The binder covered a mostly helical surface on its target, the protein component of ribonuclease P from Microbacteriaceae. Two helical stretches, one running almost to the end of the chain, offered aliphatic side chains interspersed with serines, threonines and charged residues. The binder was a nanobody (VHH). All structures and binding outcomes here were computed, and none was tested by experiment.

Target sequence: MLAKANRITRGADYRATVRKGARFTADNTIAYVRPNADPDVVRFGFIVSKTVGNAVRRNLVRRRLKAAAYEVLPALRESAGTVGGVDIVIRALPASAEARWATLHEELTRAVSRYVRRSSTR

Starting nanobody: QVQLQESGGGLVQAGGSLRLSCTTSGFTLSDLLPSWFRQAPGEEREFVGRIDGESGSTRYADSVKGRFTISRDNAKNTFYLQMNSLKTEDTAVYYCAAIDLRGFKLYWGQGTQVTVSS

Backbone model:
Amino acid sequence: MLAKANRITRGADYRATVRKGARFTADNTIAYVRPNADPDVVRFGFIVSKTVGNAVRRNLVRRRLKAAAYEVLPALRESAGTVGGVDIVIRALPASAEARWATLHEELTRAVSRYVRRSSTR
Amino acid sequence: QVQLQESGGGLVQAGGSLRLSCTTSGFTLSDLLPSWFRQAPGEEREFVGRIDGESGSTRYADSVKGRFTISRDNAKNTFYLQMNSLKTEDTAVYYCAAIDLRGFKLYWGQGTQVTVSS
Repeated sequence: MLAKANRITRGADYRATVRKGARFTADNTIAYVRPNADPDVVRFGFIVSKTVGNAVRRNLVRRRLKAAAYEVLPALRESAGTVGGVDIVIRALPASAEARWATLHEELTRAVSRYVRRSSTR
Repeated sequence: QVQLQESGGGLVQAGGSLRLSCTTSGFTLSDLLPSWFRQAPGEEREFVGRIDGESGSTRYADSVKGRFTISRDNAKNTFYLQMNSLKTEDTAVYYCAAIDLRGFKLYWGQGTQVTVSS
């Protein structure tokens, strides 16, 4: 669902986003949000480690997070025109293995809403 | 059904003022991040300004700062764009938009024409 242009593909960009980004912690995920150099570009990265489960479980969680990212992308693109381009890395916590898609989607929407609201009041 | 509807567009002389309205249905304004955009013929859509529906905090594009003001009336589910000291370069179709922060979904109005004559 996410186009290649909306995916973080370089490890350095993943690491910079985790290290320098604004951090939004929830029960099943941590979202890291960092401005990027391209003011019109929104990109997502996903970290789903073996602590989430076996390969089947990890692939399911990754797929659910990608679908959630796809759902928020249109509003984020509109916000990029006002808050700049962003890189977003979503780390799955072990609890995400048992989380429904709606819960993961809600956590992502809260994170991006908090980020955009903070940036829009400056 | 969620909808945004602009009104108040028209013809105005340079130096004049105009107020646009955006009526929302299917929302509570405090859950929204309402915005105004504009698009002149042959140009890309341009951000004009934004208001936080809960706090009332605003942000404007540099090209309109000091001339345009966004406000809201939560009882009427409506937000506004007051445009003062209008210039011919402000001529455009003006769109209201809103992000519903509960689901982070974007909604657009249909647009209203503003024409500033010299």

Residues are numbered sequentially along each chain, not by an antibody scheme. At the start, the binder's CDR3 loop placed F104 against a largely nonpolar patch around target V72, A75, L76, V112 and V116. In CDR2, binder D52 and E54 formed salt bridges with target R117, and binder R50 hydrogen-bonded to target T82 and S120. Each trial mutated the best binder so far, called the parent sequence.

## Trial 1: L33Y, I99V

With L33Y and I99V installed, the nanobody was predicted to be a far inferior binder. In the parent sequence, L33 in CDR1 had rested on target S120, and I99 in CDR3 on target A75. The variant could not be placed reliably, so its contacts were unknown. Tyrosine may have crowded the interface, or the shorter valine may have loosened it.

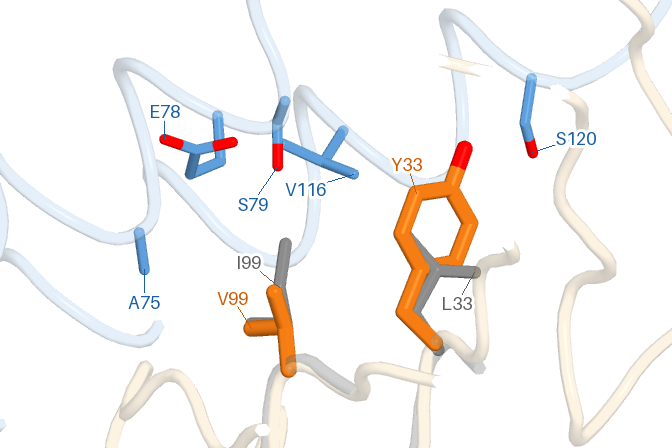
L33Y and I99V near target A75, S79 and S120, with old side chains in gray, new ones in orange and target residues in blue. Each close-up shows one of several predicted models, with close polar atoms joined by dashes; some don't hold up in repeat predictions, and the text doesn't count them.

## Trial 2: S35R, R50L, E54W

Next to the parent sequence, the S35R, R50L, E54W variant bound far worse in the prediction, and its position was uncertain. Leucine could not supply binder R50's hydrogen bonds to target T82 and S120, nor tryptophan binder E54's salt bridge to target R117. Binder S35 had made no lasting contact, but a long, charged arginine there may also have fitted poorly.

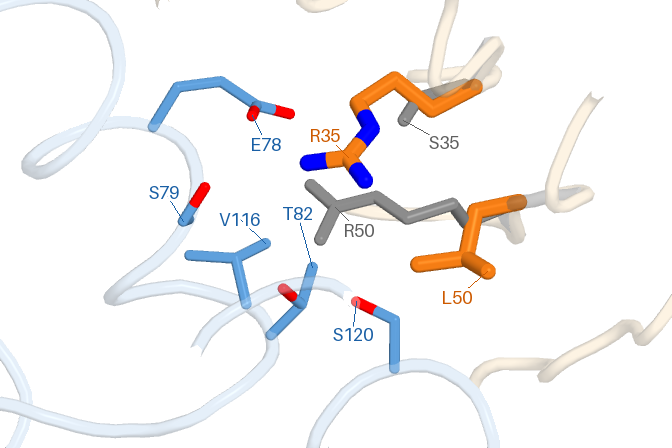
R50L and S35R, overlaid on the parent's pose, near target E78, T82 and S120.

## Trial 3: T58N, F104H

When T58N and F104H were tried, modelled binding dropped sharply. No dependable complex emerged. Binder T58 had only grazed target S120, whereas F104 had spanned both helices. A more polar histidine on that nonpolar patch was the likelier cause, although the mutations were not separated.

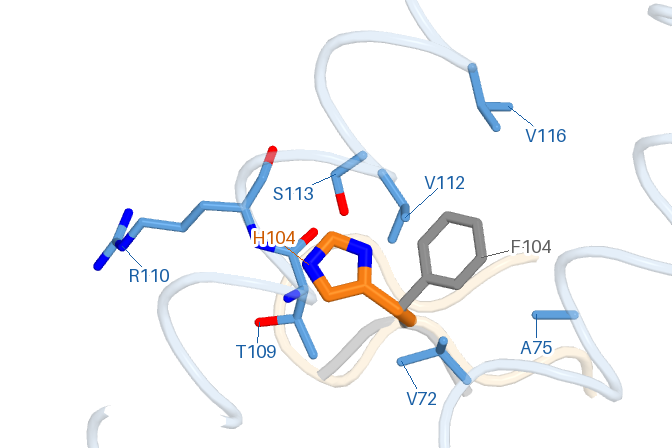
F104H, overlaid on the parent's pose, near target V72, A75, V112 and V116.

## Trial 4: S35G, S57Y, L101I

Predicted affinity for the S35G, S57Y, L101I variant fell steeply, and its contacts could not be assigned. Binder L101 had lain against target S113 and hydrogen-bonded to it through the backbone, while binder S57 had touched target T121. Isoleucine, which branches close to the backbone, might have disturbed that bond. Tyrosine's bulk or glycine's flexibility could equally have been responsible.

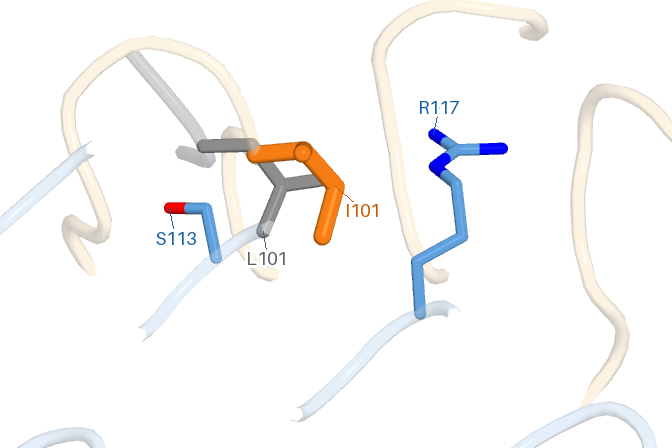
L101I beside target S113 and R117.

## Trial 5: S57D, F104Y, L106G

In models of the complex, the S57D, F104Y, L106G variant bound far less favorably than the parent sequence, with no clear orientation. Tyrosine added a hydroxyl where binder F104 had faced mostly hydrocarbon, and glycine removed the L106 side chain that had covered target A75 and E78. Either could have been costly, as could the new charge near target T121.

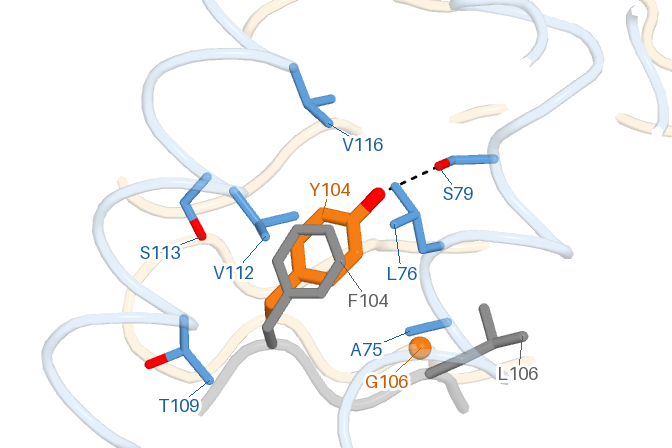
F104Y and L106G near target A75, L76, V112 and V116.

## Trial 6: P34V, F104M

Once P34V and F104M were made, the nanobody was expected to bind better. Binder M104 kept the phenylalanine's contacts with target V72, A75, L76, T109, V112 and S113, giving up V116. Binder L106 gained packing against target P74, while binder D52 stopped packing against target R117.

Flexible, nonpolar methionine may have fitted between the helices more easily than a rigid ring. Binder position 34 had no stable target contact before or after, but replacing proline could have helped by relaxing CDR1. Both mutations were carried forward.

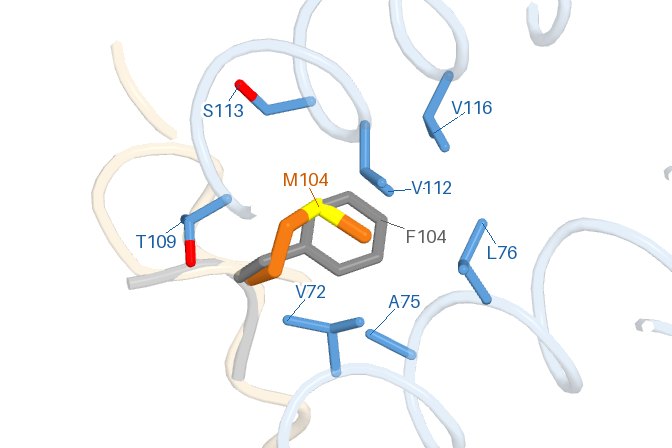
F104M among target V72, A75, L76, T109, V112 and S113.

## Trial 7: S30Y, R50S, L101F

With S30Y, R50S and L101F installed, the nanobody was predicted to be a far superior binder. Binder F101 retained the backbone hydrogen bond to target S113, though no longer packing there, and lay against target V116 and R117. An aromatic face can suit both a valine and an arginine's long side chain. Binder S50 still hydrogen-bonded to target T82 but lacked the salt bridge that R50 had made to target E78 in this parent. Binder Y30 preserved a backbone hydrogen bond to target R117.

The surroundings also shifted, perhaps because serine freed space. Binder L33 reached target T82, binder F47 moved from there to target G81, and binder R59 lost its bond to the target T82 backbone. Binder D31 replaced D52 in pairing with target R117. All three mutations joined the parent sequence, their separate contributions unknown.

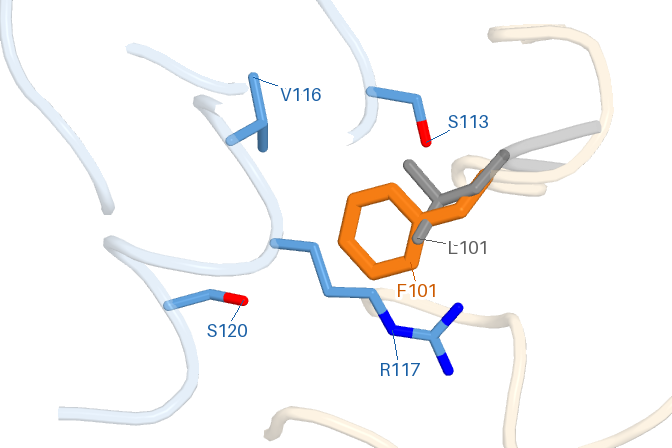
L101F beside target S113, V116 and R117.

## Trial 8: S50R, G103A

Compared with the new parent sequence, the S50R, G103A variant was computed to bind far worse. The restored arginine hydrogen-bonded to target T82 and the E78 backbone, and packed against T82. However, binder L33, F47 and D52 lost their packing on target T82, G81 and S120, respectively. Arginine may therefore have made its own contacts at its neighbors' expense. Binder position 103 only brushed target T109 either way, though an effect of alanine on the loop could not be excluded.

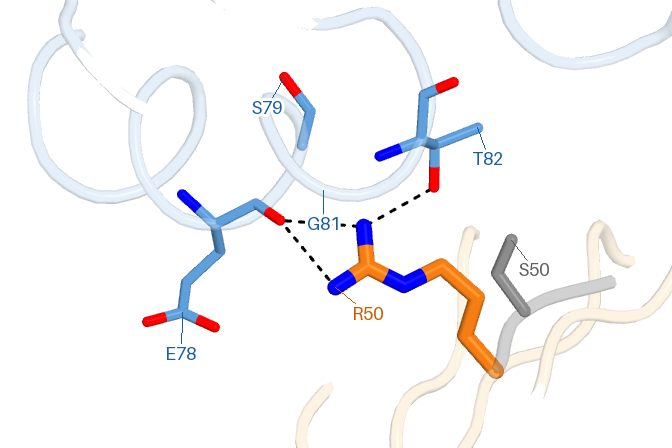
S50R near target E78, G81 and T82.

## Trial 9: S50R, F101L, M104F

When the reversions S50R, F101L and M104F were tried together, modelled binding fell greatly. Binder F104 touched more of the nonpolar patch than methionine had, while binder L101 traded packing on target V116 for S113. Binder L33 and F47 again left target T82 and G81, and the salt bridge to target R117 passed from binder D31 back to D52. The repeated packing losses cast suspicion on R50 without isolating it.

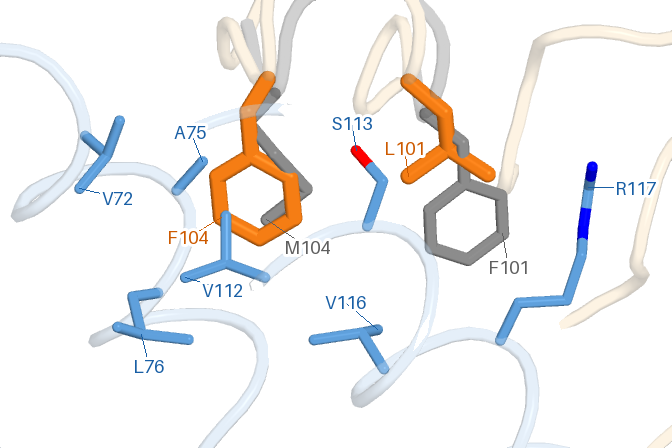
M104F and F101L near target V72, L76, S113, V116 and R117.

## Trial 10: Y30W, L33Y, E54D

Predicted affinity for the Y30W, L33Y, E54D variant went far down, and no trustworthy arrangement was found. Binder L33 had been resting on target T82, where tyrosine may have been too large. Aspartate kept binder E54's charge but shortened its reach toward target R117. Binder Y30 had bonded to that arginine through its backbone, making tryptophan a less obvious culprit.

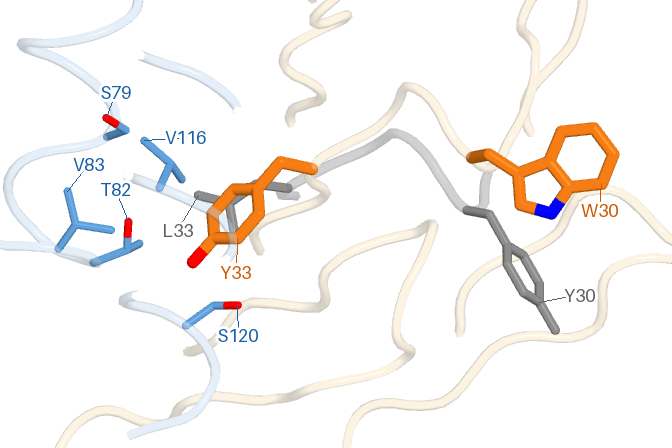
L33Y and Y30W with target S79, T82, V116 and S120.

## Trial 11: Y30F, D52E, S57A

In the modelled complex, the Y30F, D52E, S57A variant bound about as favorably as the parent sequence. Binder E52 exchanged a hydrogen bond to target S120 for a salt bridge to target R117, still packing against S120 and T121. Binder A57 stayed on target T121 but lost the bond to the target R122 backbone, and binder F30 kept its backbone bond to target R117. Gains and losses may have balanced, and the mutations were not kept.

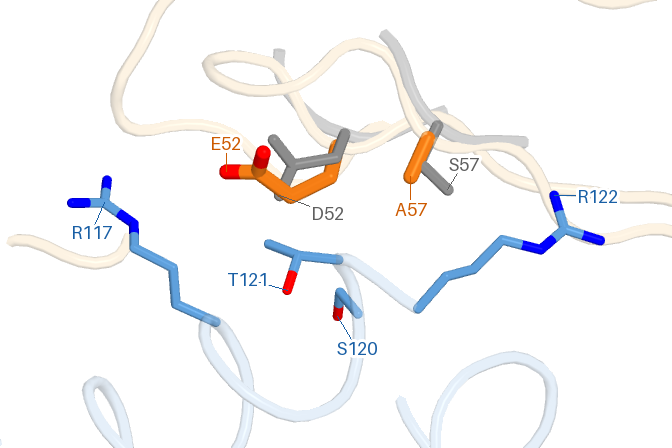
D52E and S57A near target R117, S120, T121 and R122.

## Trial 12: I99S, F101Y, M104S

Once I99S, F101Y and M104S were made, the nanobody was expected to bind far worse. Its placement became unreliable. Binder I99 had covered target A75 and S79, and binder M104 had covered target A75, T109, V112 and S113. Small, polar serines probably could not replace that packing. Any effect of the added hydroxyl at binder position 101 could not be distinguished.

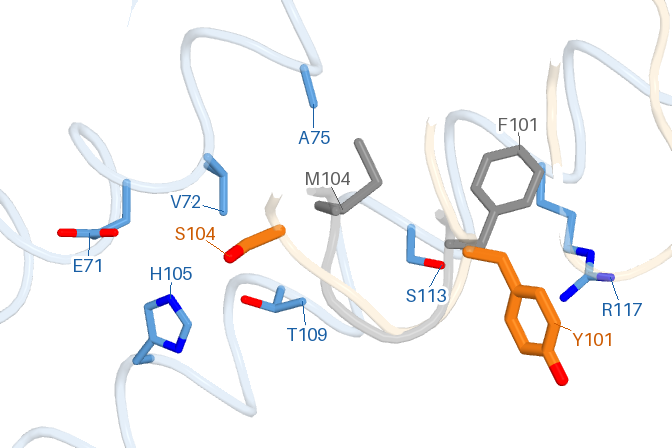
M104S and F101Y, overlaid on the parent's pose, near target A75, T109, S113 and R117.

## Trial 13: R59H, G103L

With R59H and G103L installed, the nanobody was predicted to be a roughly equivalent binder. Binder H59 lost arginine's hydrogen bonds to the target backbone at S119 and R122, but stayed against T82 and reached S120. Binder L103, like glycine, scarcely met target T109. Tolerance of leucine here suggested that S50R, more than G103A, explained trial 8. The parent sequence was retained.

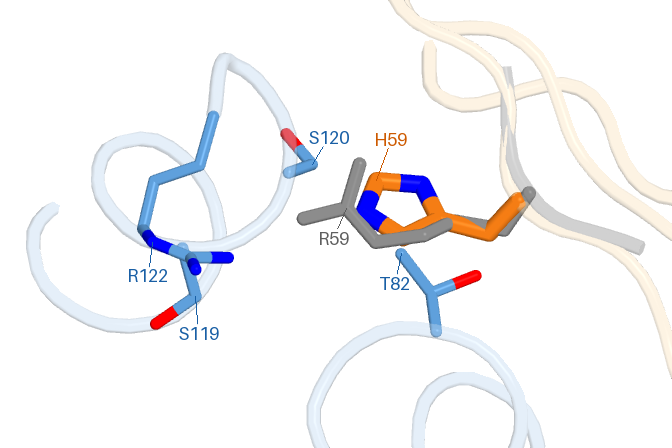
R59H near target T82, S119, S120 and R122.

## Trial 14: D52S, R59W

Next to the parent sequence, the D52S, R59W variant was computed to bind far worse, with no well-defined geometry. Binder D52 had hydrogen-bonded to target S120, while binder R59 had bridged target T82 and the chain's end. Glutamate and histidine had been tolerated at these respective positions, so the exact parental bonds seemed dispensable. Serine's lack of charge and reach, or tryptophan's bulk, offered a more plausible explanation.

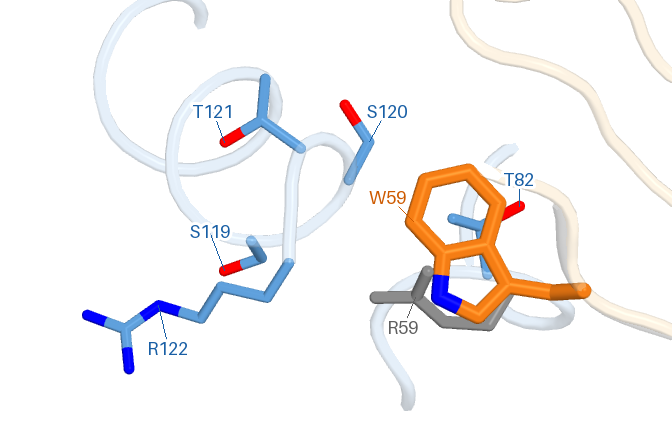
R59W, overlaid on the parent's pose, near target T82, S119, S120 and R122.

## Trial 15: D31E, I99T, F101E

When D31E, I99T and F101E were tried, modelled binding dropped heavily, leaving no credible contacts to inspect. Although target R117 could in principle attract glutamate, binder E101 lacked the ring that had covered it and target V116. Threonine reduced the nonpolar surface facing target A75, and lengthening binder D31 may have disturbed its salt bridge to target R117.

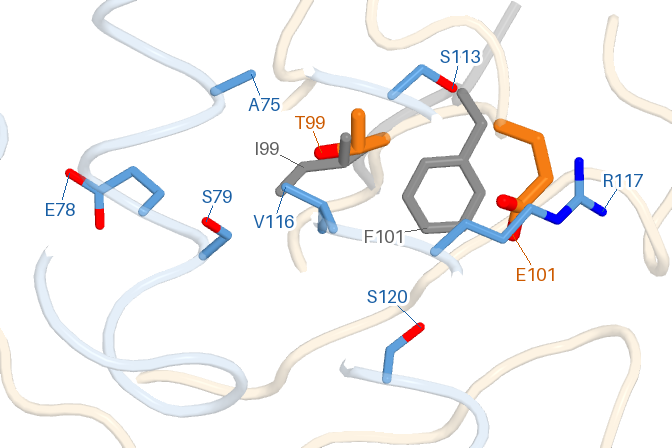
I99T and F101E, overlaid on the parent's pose, near target A75, S79, V116 and R117.

## Trial 16: Y30G, S57A

Predicted affinity for the Y30G, S57A variant stayed about the same. Even without a side chain, binder G30 kept the backbone hydrogen bond to target R117, suggesting that tyrosine had contributed little. Binder A57 again touched target T121 and gave up the bond to target R122 at no evident cost. Neither mutation was adopted.

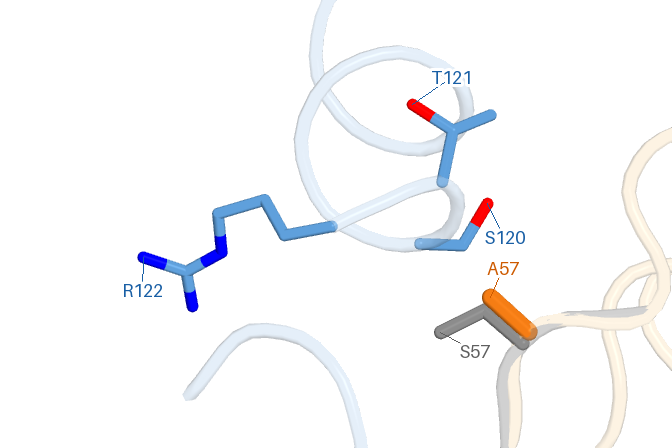
S57A beside target S120, T121 and R122.

## The resulting design and its lessons

The best design came from trial 7. It carried S30Y, P34V, R50S, L101F and F104M, had a confidently modelled interface, and was predicted to bind far better than the starting nanobody.

Final nanobody: QVQLQESGGGLVQAGGSLRLSCTTSGFTLYDLLVSWFRQAPGEEREFVGSIDGESGSTRYADSVKGRFTISRDNAKNTFYLQMNSLKTEDTAVYYCAAIDFRGMKLYWGQGTQVTVSS

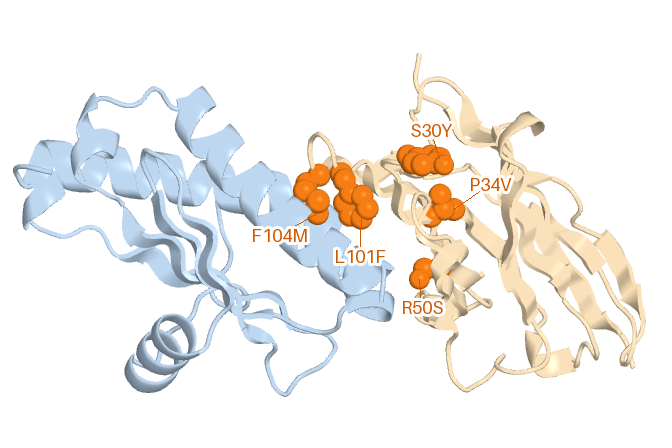
The whole final complex, with the target in pale blue, the binder in pale orange and side chains that differ from the start as orange spheres.

The predictions favored a nonpolar CDR3 across the helices: binder I99 on target A75 and S79, binder F101 on target V116 and R117, binder M104 on target A75, T109, V112 and S113, and binder L106 on target P74, A75 and E78. Near target G81 and T82, they favored a small hydrogen-bonding residue at binder position 50, accompanied by L33 and F47. Around this core, acidic binder D31 and E54 paired with target R117, and binder D52 held target S120. The binder's framework residues F37, R45 and W108 met target E78 but were never varied.

Binder positions 30 and 103 appeared permissive, and glutamate at 52, alanine at 57 and histidine at 59 were tolerated. Because mutations always came in groups, each preference remained an inference. On that basis, the predictions favored avoiding tyrosine at binder position 33, a return to arginine at 50, loss of the acids at 52 and 54, tryptophan at 59 and, most consistently, small or polar replacements for the nonpolar side chains of CDR3.